# Shaping an antibody Fv against a Micromonospora TIR domain

The target is a TIR domain-containing protein from *Micromonospora*, possibly just one domain of it.

Target sequence: MNAFVSYSRRDNPLGRLAEIEALLSRIDTIYIDDLHHPLDVDRHVAVIAALDAADAFIAVASPHYPQTPWTRYEVKEAARRGLPLLLLTETDAIRSARYDELLPSCDRDSLTPQATIATA

Starting Fv: VH: QVQLVQSGAEVKKPGASVKVSCKASGYTFTNNLMHWVRQAPGQGLEWMGYINTNVDETEYNQKFKDRVTMTRDTSTSTVYMELSSLRSEDTAVYYCARPSGLSRTIKYWGQGTLVTVSS VL: DVVMTQSPLSLPVTLGQPASISCRSSQSLVDVFGTNNLHWFQQRPGQSPRRLIYKVSNRDSGVPDRFSGSGSGTDFTLKISRVEAEDVGVYYCSQRLRQKYTFGGGTKVEIK

The site spans helical residues around Ala50 and Arg80, strand residues around Ala3 and Tyr31, and loops bearing Asp55 and Pro84. Binder residues carry H: (heavy) or L: (light), numbered sequentially along each chain, while target residues have no prefix. All structures were modelled, and each effect came from comparing predicted interfaces rather than from measurement. Every candidate was built on the best design up to that point, the working design.

## 1. L:F33Y

L:F33Y was predicted to bind more loosely than the starting Fv and was dropped. In CDR-L1, L:Phe33 lay against Asn2, Ala3, Thr29, Ile30, Tyr31, Ala53 and Ala54. Tyrosine kept all of these, added Ala50 and hydrogen-bonded to its backbone, so the contacts did not explain the setback.

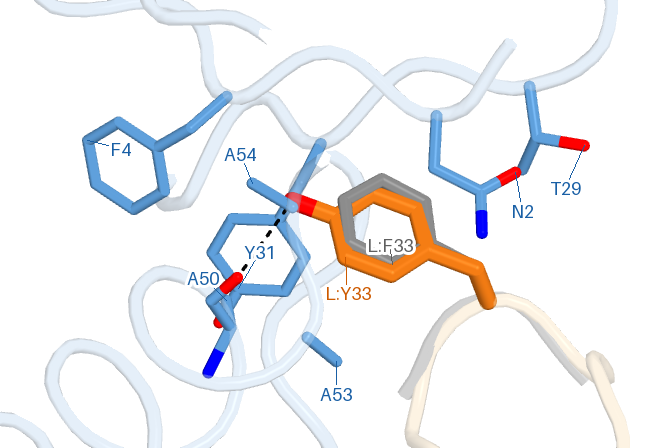
L:F33Y near Asn2, Tyr31 and Ala50, with the old side chain gray, the new one orange and target residues blue. Dashes in these pictures mark polar contacts in a single prediction; the text counts only contacts that most of the models share.

## 2. H:L102K + H:R104Y + L:R98Y

In predicted binding, H:L102K + H:R104Y + L:R98Y was a large step backward. In CDR-H3, H:Leu102 had rested on Met1 and Pro84, and H:Arg104 had bonded to the Leu51 and Ala54 backbone. L:Arg98 had only grazed Asp52. The candidate had no reliable pose, though a charged lysine plausibly suited the nonpolar Met1 patch poorly.

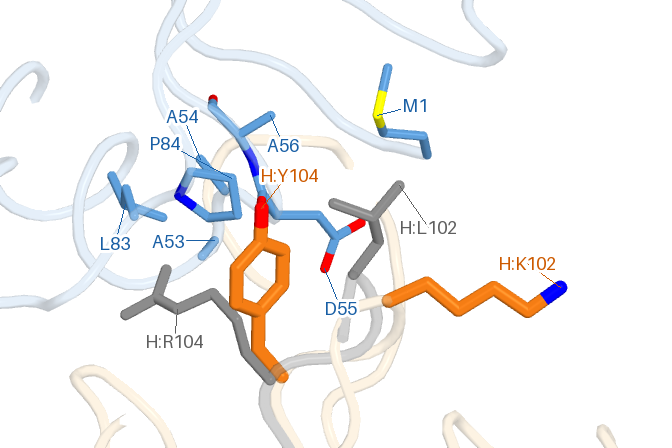
H:L102K + H:R104Y laid onto the earlier pose, near Met1, Asp55 and Pro84.

## 3. H:V55L + H:L102F

The H:V55L + H:L102F change seemed to help predicted binding and entered the working design. In CDR-H2, H:Val55 had scarcely reached Ala79, whereas the longer leucine packed against Ala79 and Arg80. H:Phe102 kept Met1 and Pro84 and added Ala56 and Leu86. Both probably covered more nonpolar surface, but their contributions could not be separated.

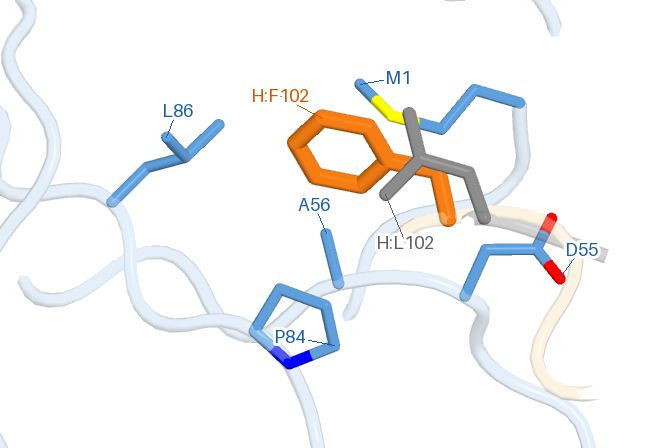
H:L102F among Met1, Ala56, Pro84 and Leu86.

## 4. H:N54L + H:G101E + L:F33Y

The H:N54L + H:G101E + L:F33Y form performed better than the working design in the model, and all three were carried forward. H:Asn54 had lacked a stable contact, while leucine met Tyr99. H:Glu101 only brushed Asp55 and Pro84, little more than glycine had. L:Tyr33 again bonded to the Ala50 backbone but lost Ile30. Since tyrosine alone had been unfavorable, the gain may have come from the heavy chain or the changed context.

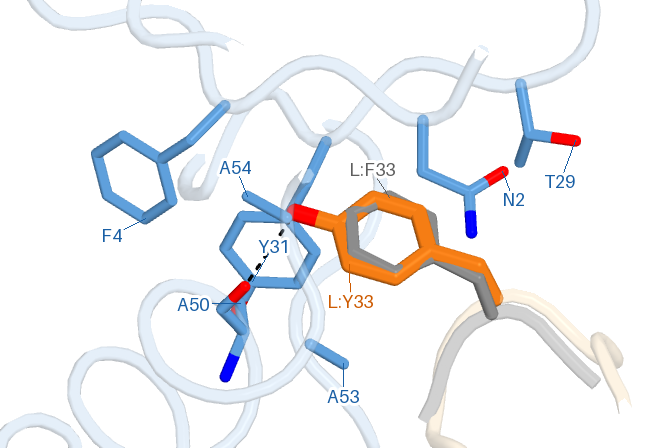
L:F33Y beside Asn2, Tyr31 and Ala50.

## 5. H:R104K + L:K55D

With H:R104K + L:K55D, binding was expected to be far looser, and the pair was rejected. H:Lys104 traded arginine's backbone hydrogen bonds to Leu51, Ala54 and Arg81 for one to Gly82. In CDR-L2, the salt bridge from L:Lys55 to Asp55 gave way to two neighboring negative charges. Repulsion was a likely cause, although it was not tested alone.

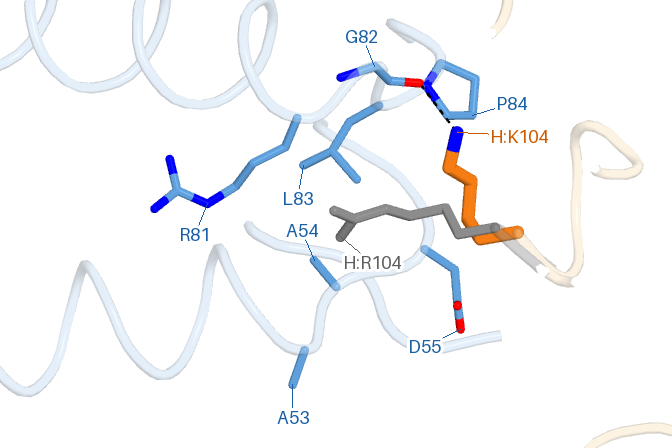
H:R104K near Ala54, Asp55 and Gly82.

## 6. H:R104M

For predicted binding, H:R104M was an improvement, and it was kept. Methionine gave up arginine's backbone bonds, retained packing on Asp55 and Leu83, and added Gly82. Elsewhere, L:Asp31 gained a hydrogen bond to Asn2. A flexible, neutral chain may have fitted here without the cost of partly burying a charge.

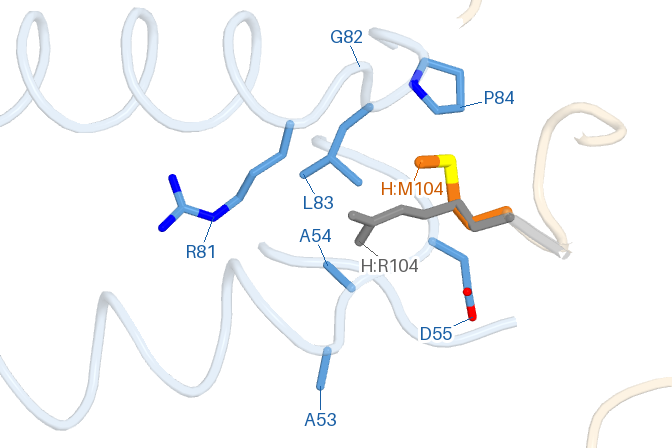
H:R104M near Asp55, Gly82 and Leu83.

## 7. H:L54V + L:Y33D

The H:L54V + L:Y33D change appeared to hurt modelled binding badly and was discarded. The shorter valine hardly reached Tyr99, and L:Asp33 kept only Ala53 from the ring's broad footprint. L:Asp31 and L:Thr35 also lost their bonds to Asn2. Small packing gains elsewhere apparently could not compensate.

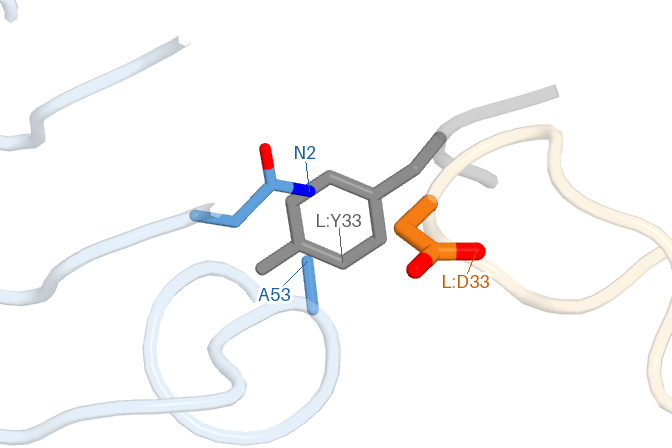
L:Y33D near Asn2 and Ala53, with the old binder laid onto the new pose.

## 8. H:T30Y + L:R96K

The H:T30Y + L:R96K form was predicted to perform on a par with the working design, which stayed unchanged. In CDR-H1, tyrosine reached Pro84 and Ser96, where threonine had made no lasting contact. In CDR-L3, lysine lost arginine's salt bridge to Asp55, and the L:Asp31 bond to Asn2 also disappeared. Gains and losses may have cancelled.

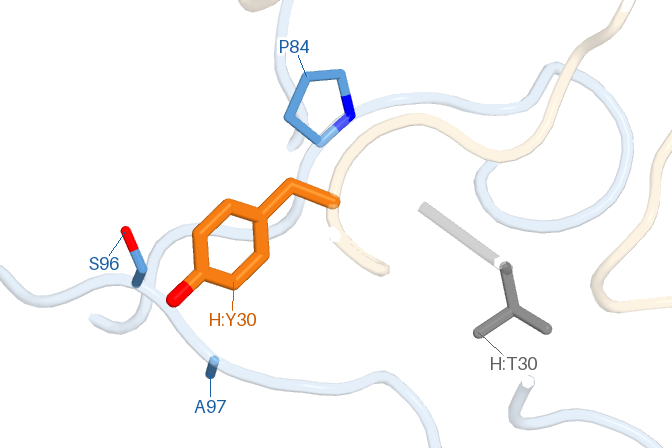
H:T30Y near Pro84 and Ser96, with the old binder laid onto the new pose.

## 9. H:T30I + H:N52D + L:D31Y

H:T30I + H:N52D + L:D31Y likely bound far more loosely in the model and was set aside. No dependable pose emerged. H:Asn52 had hydrogen-bonded to the Ala79 and Arg80 backbone, and aspartate lacks its amide donor. L:Asp31 had engaged Asn2 and Ala53, while H:Thr30 had no regular partner. Disrupted polar contacts were one possible explanation.

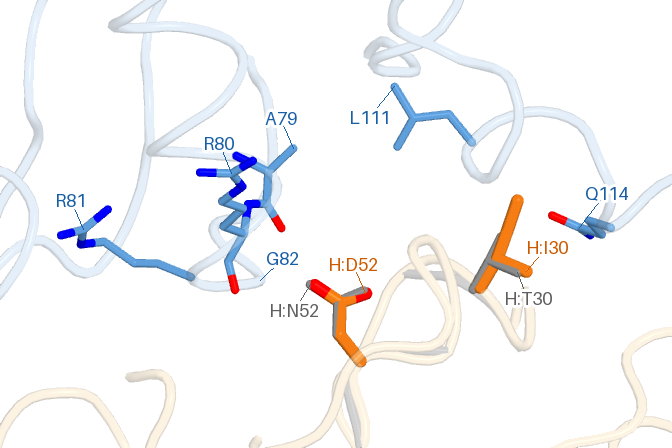
H:T30I + H:N52D laid onto the earlier pose, near Ala79, Arg80 and Gly82.

## 10. H:L55D + L:V32P + L:Y33F

In computed binding, H:L55D + L:V32P + L:Y33F was a major step backward. L:Pro32 kept valine's packing on Ala49 and Ala50, and L:Phe33 lost only the hydrogen bond. H:Asp55, however, left Ala79 and barely met Arg80. The H:Leu54 contact with Tyr99, the H:Glu57 salt bridge to Arg80 and the H:Phe102 contact with Ala56 also vanished, suggesting a loosened heavy-chain grip.

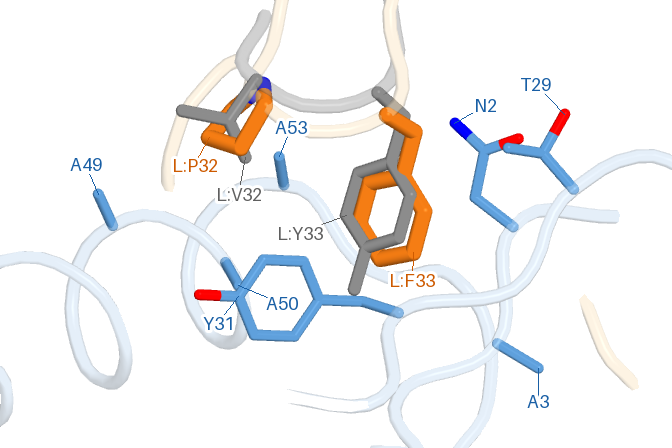
L:V32P + L:Y33F near Tyr31, Ala49 and Ala50.

## 11. H:N31S

H:N31S seemed to do nothing to predicted binding and was not adopted. Asparagine and serine each only skimmed Gly82, so little was probably at stake at this edge.

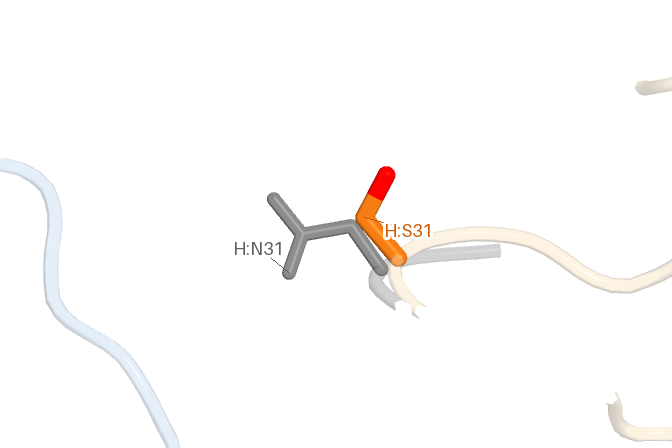
H:N31S, with no target residue close enough to be drawn.

## 12. H:L33I + L:Y33I

The H:L33I + L:Y33I form performed far worse than the working design in the prediction, with no trustworthy pose. H:Leu33 had packed against Arg81 and Gly82. Isoleucine branches closer to the backbone and may have fitted neither that spot nor the wide surface under L:Tyr33.

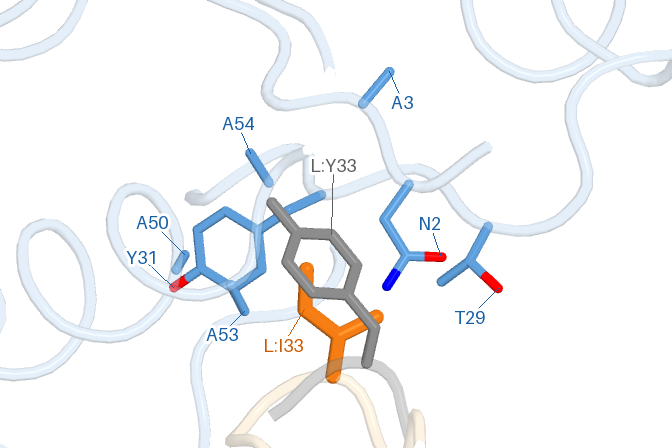
L:Y33I near Asn2, Tyr31 and Ala53.

## 13. L:V32L + L:Y33E

L:V32L + L:Y33E was expected to bind much more loosely and was rejected. The model could not place it with confidence. Leucine added bulk where valine had met Ala49 and Ala50, and glutamate put a charge where the ring had covered an uncharged surface. Either could have unsettled CDR-L1.

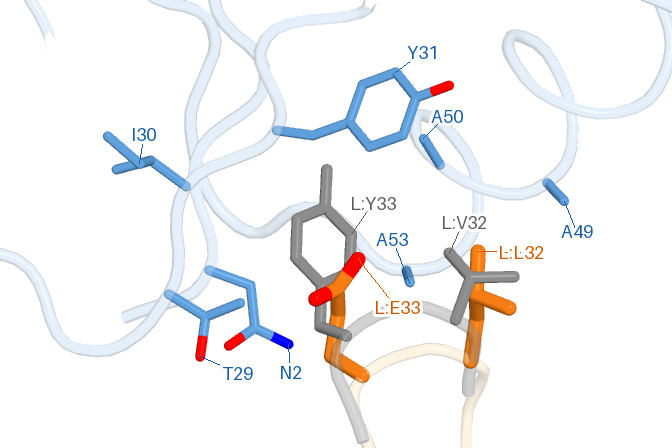
L:V32L + L:Y33E near Tyr31, Ala49 and Ala50.

## 14. H:F102W + H:S103T + L:Y33F

In predicted binding, H:F102W + H:S103T + L:Y33F was a step backward from the working design. Tryptophan reached the same residues as H:Phe102, and threonine, like serine, merely brushed Asp55. L:Phe33 lost the bond to Ala50, and L:Asp31 its bond to Asn2. The extra bulk thus brought no new partners, and the lost bonds may have tipped the balance.

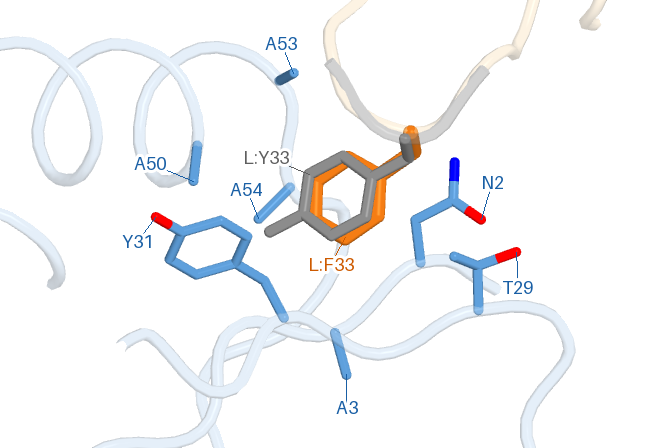
L:Y33F near Asn2, Tyr31 and Ala50.

## 15. H:L55N + H:S103G + L:Y33E

The H:L55N + H:S103G + L:Y33E change seemed to hurt predicted binding severely, leaving the pose uncertain. Polar or charged side chains replaced both the leucine on Ala79 and Arg80 and the CDR-L1 ring, plausibly weakening two packing sites. Glycine may also have made CDR-H3 more flexible.

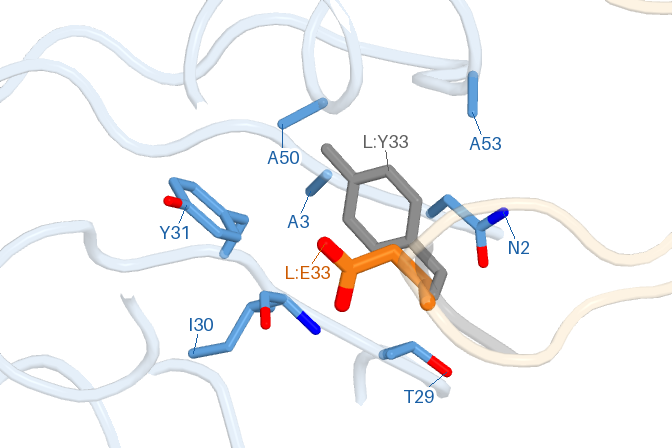
L:Y33E laid onto the earlier pose, near Asn2, Tyr31 and Ala50.

## 16. H:T28S + H:L33M

The H:T28S + H:L33M form was computed to perform about as well as the working design and was not retained. Neither side chain at H:28 held a contact, and methionine reproduced leucine's packing on Arg81 and Gly82.

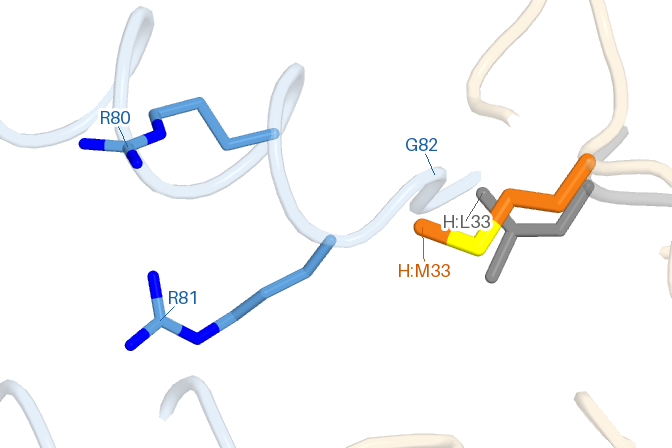
H:L33M near Arg80, Arg81 and Gly82.

## What this target wants

The best design was candidate 6, carrying H:N54L + H:V55L + H:G101E + H:L102F + H:R104M + L:F33Y. It had a confidently modelled interface and far better predicted binding than the starting Fv.

Final Fv: VH: QVQLVQSGAEVKKPGASVKVSCKASGYTFTNNLMHWVRQAPGQGLEWMGYINTLLDETEYNQKFKDRVTMTRDTSTSTVYMELSSLRSEDTAVYYCARPSEFSMTIKYWGQGTLVTVSS VL: DVVMTQSPLSLPVTLGQPASISCRSSQSLVDVYGTNNLHWFQQRPGQSPRRLIYKVSNRDSGVPDRFSGSGSGTDFTLKISRVEAEDVGVYYCSQRLRQKYTFGGGTKVEIK

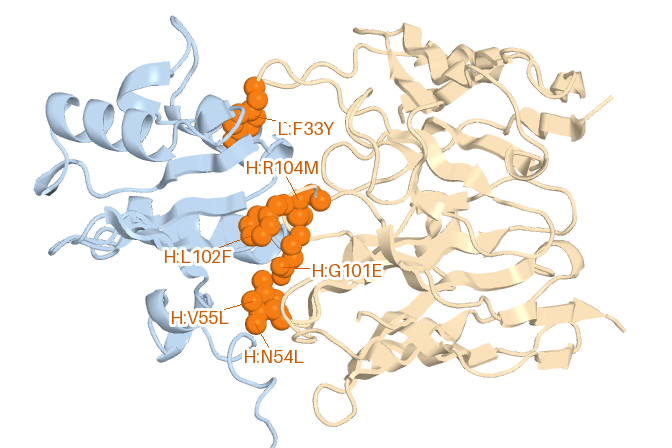
The final complex, with the target pale blue, the binder pale orange and side chains differing from the start as orange spheres.

The predictions favored nonpolar heavy-chain packing: H:Leu54 on Tyr99, H:Leu55 on Ala79 and Arg80, H:Phe102 on the Met1, Ala56, Pro84 and Leu86 patch, and leucine or methionine at H:33. Only H:Met104, against Asp55, Gly82 and Leu83, improved the design as a lone substitution.

They also favored an aromatic ring at L:33, although the choice between tyrosine and phenylalanine may have depended on context. Polar contacts framed this packing: H:Asn52 to the Ala79 and Arg80 backbone, H:Glu57 to Arg80, L:Asp31 and L:Thr35 to Asn2, and L:Lys55 and L:Arg96 to Asp55.

The changes to avoid, all inferred from combined substitutions, were losing the L:33 ring, putting polar or charged side chains at H:55 or H:102, and placing an acid at L:55 opposite Asp55.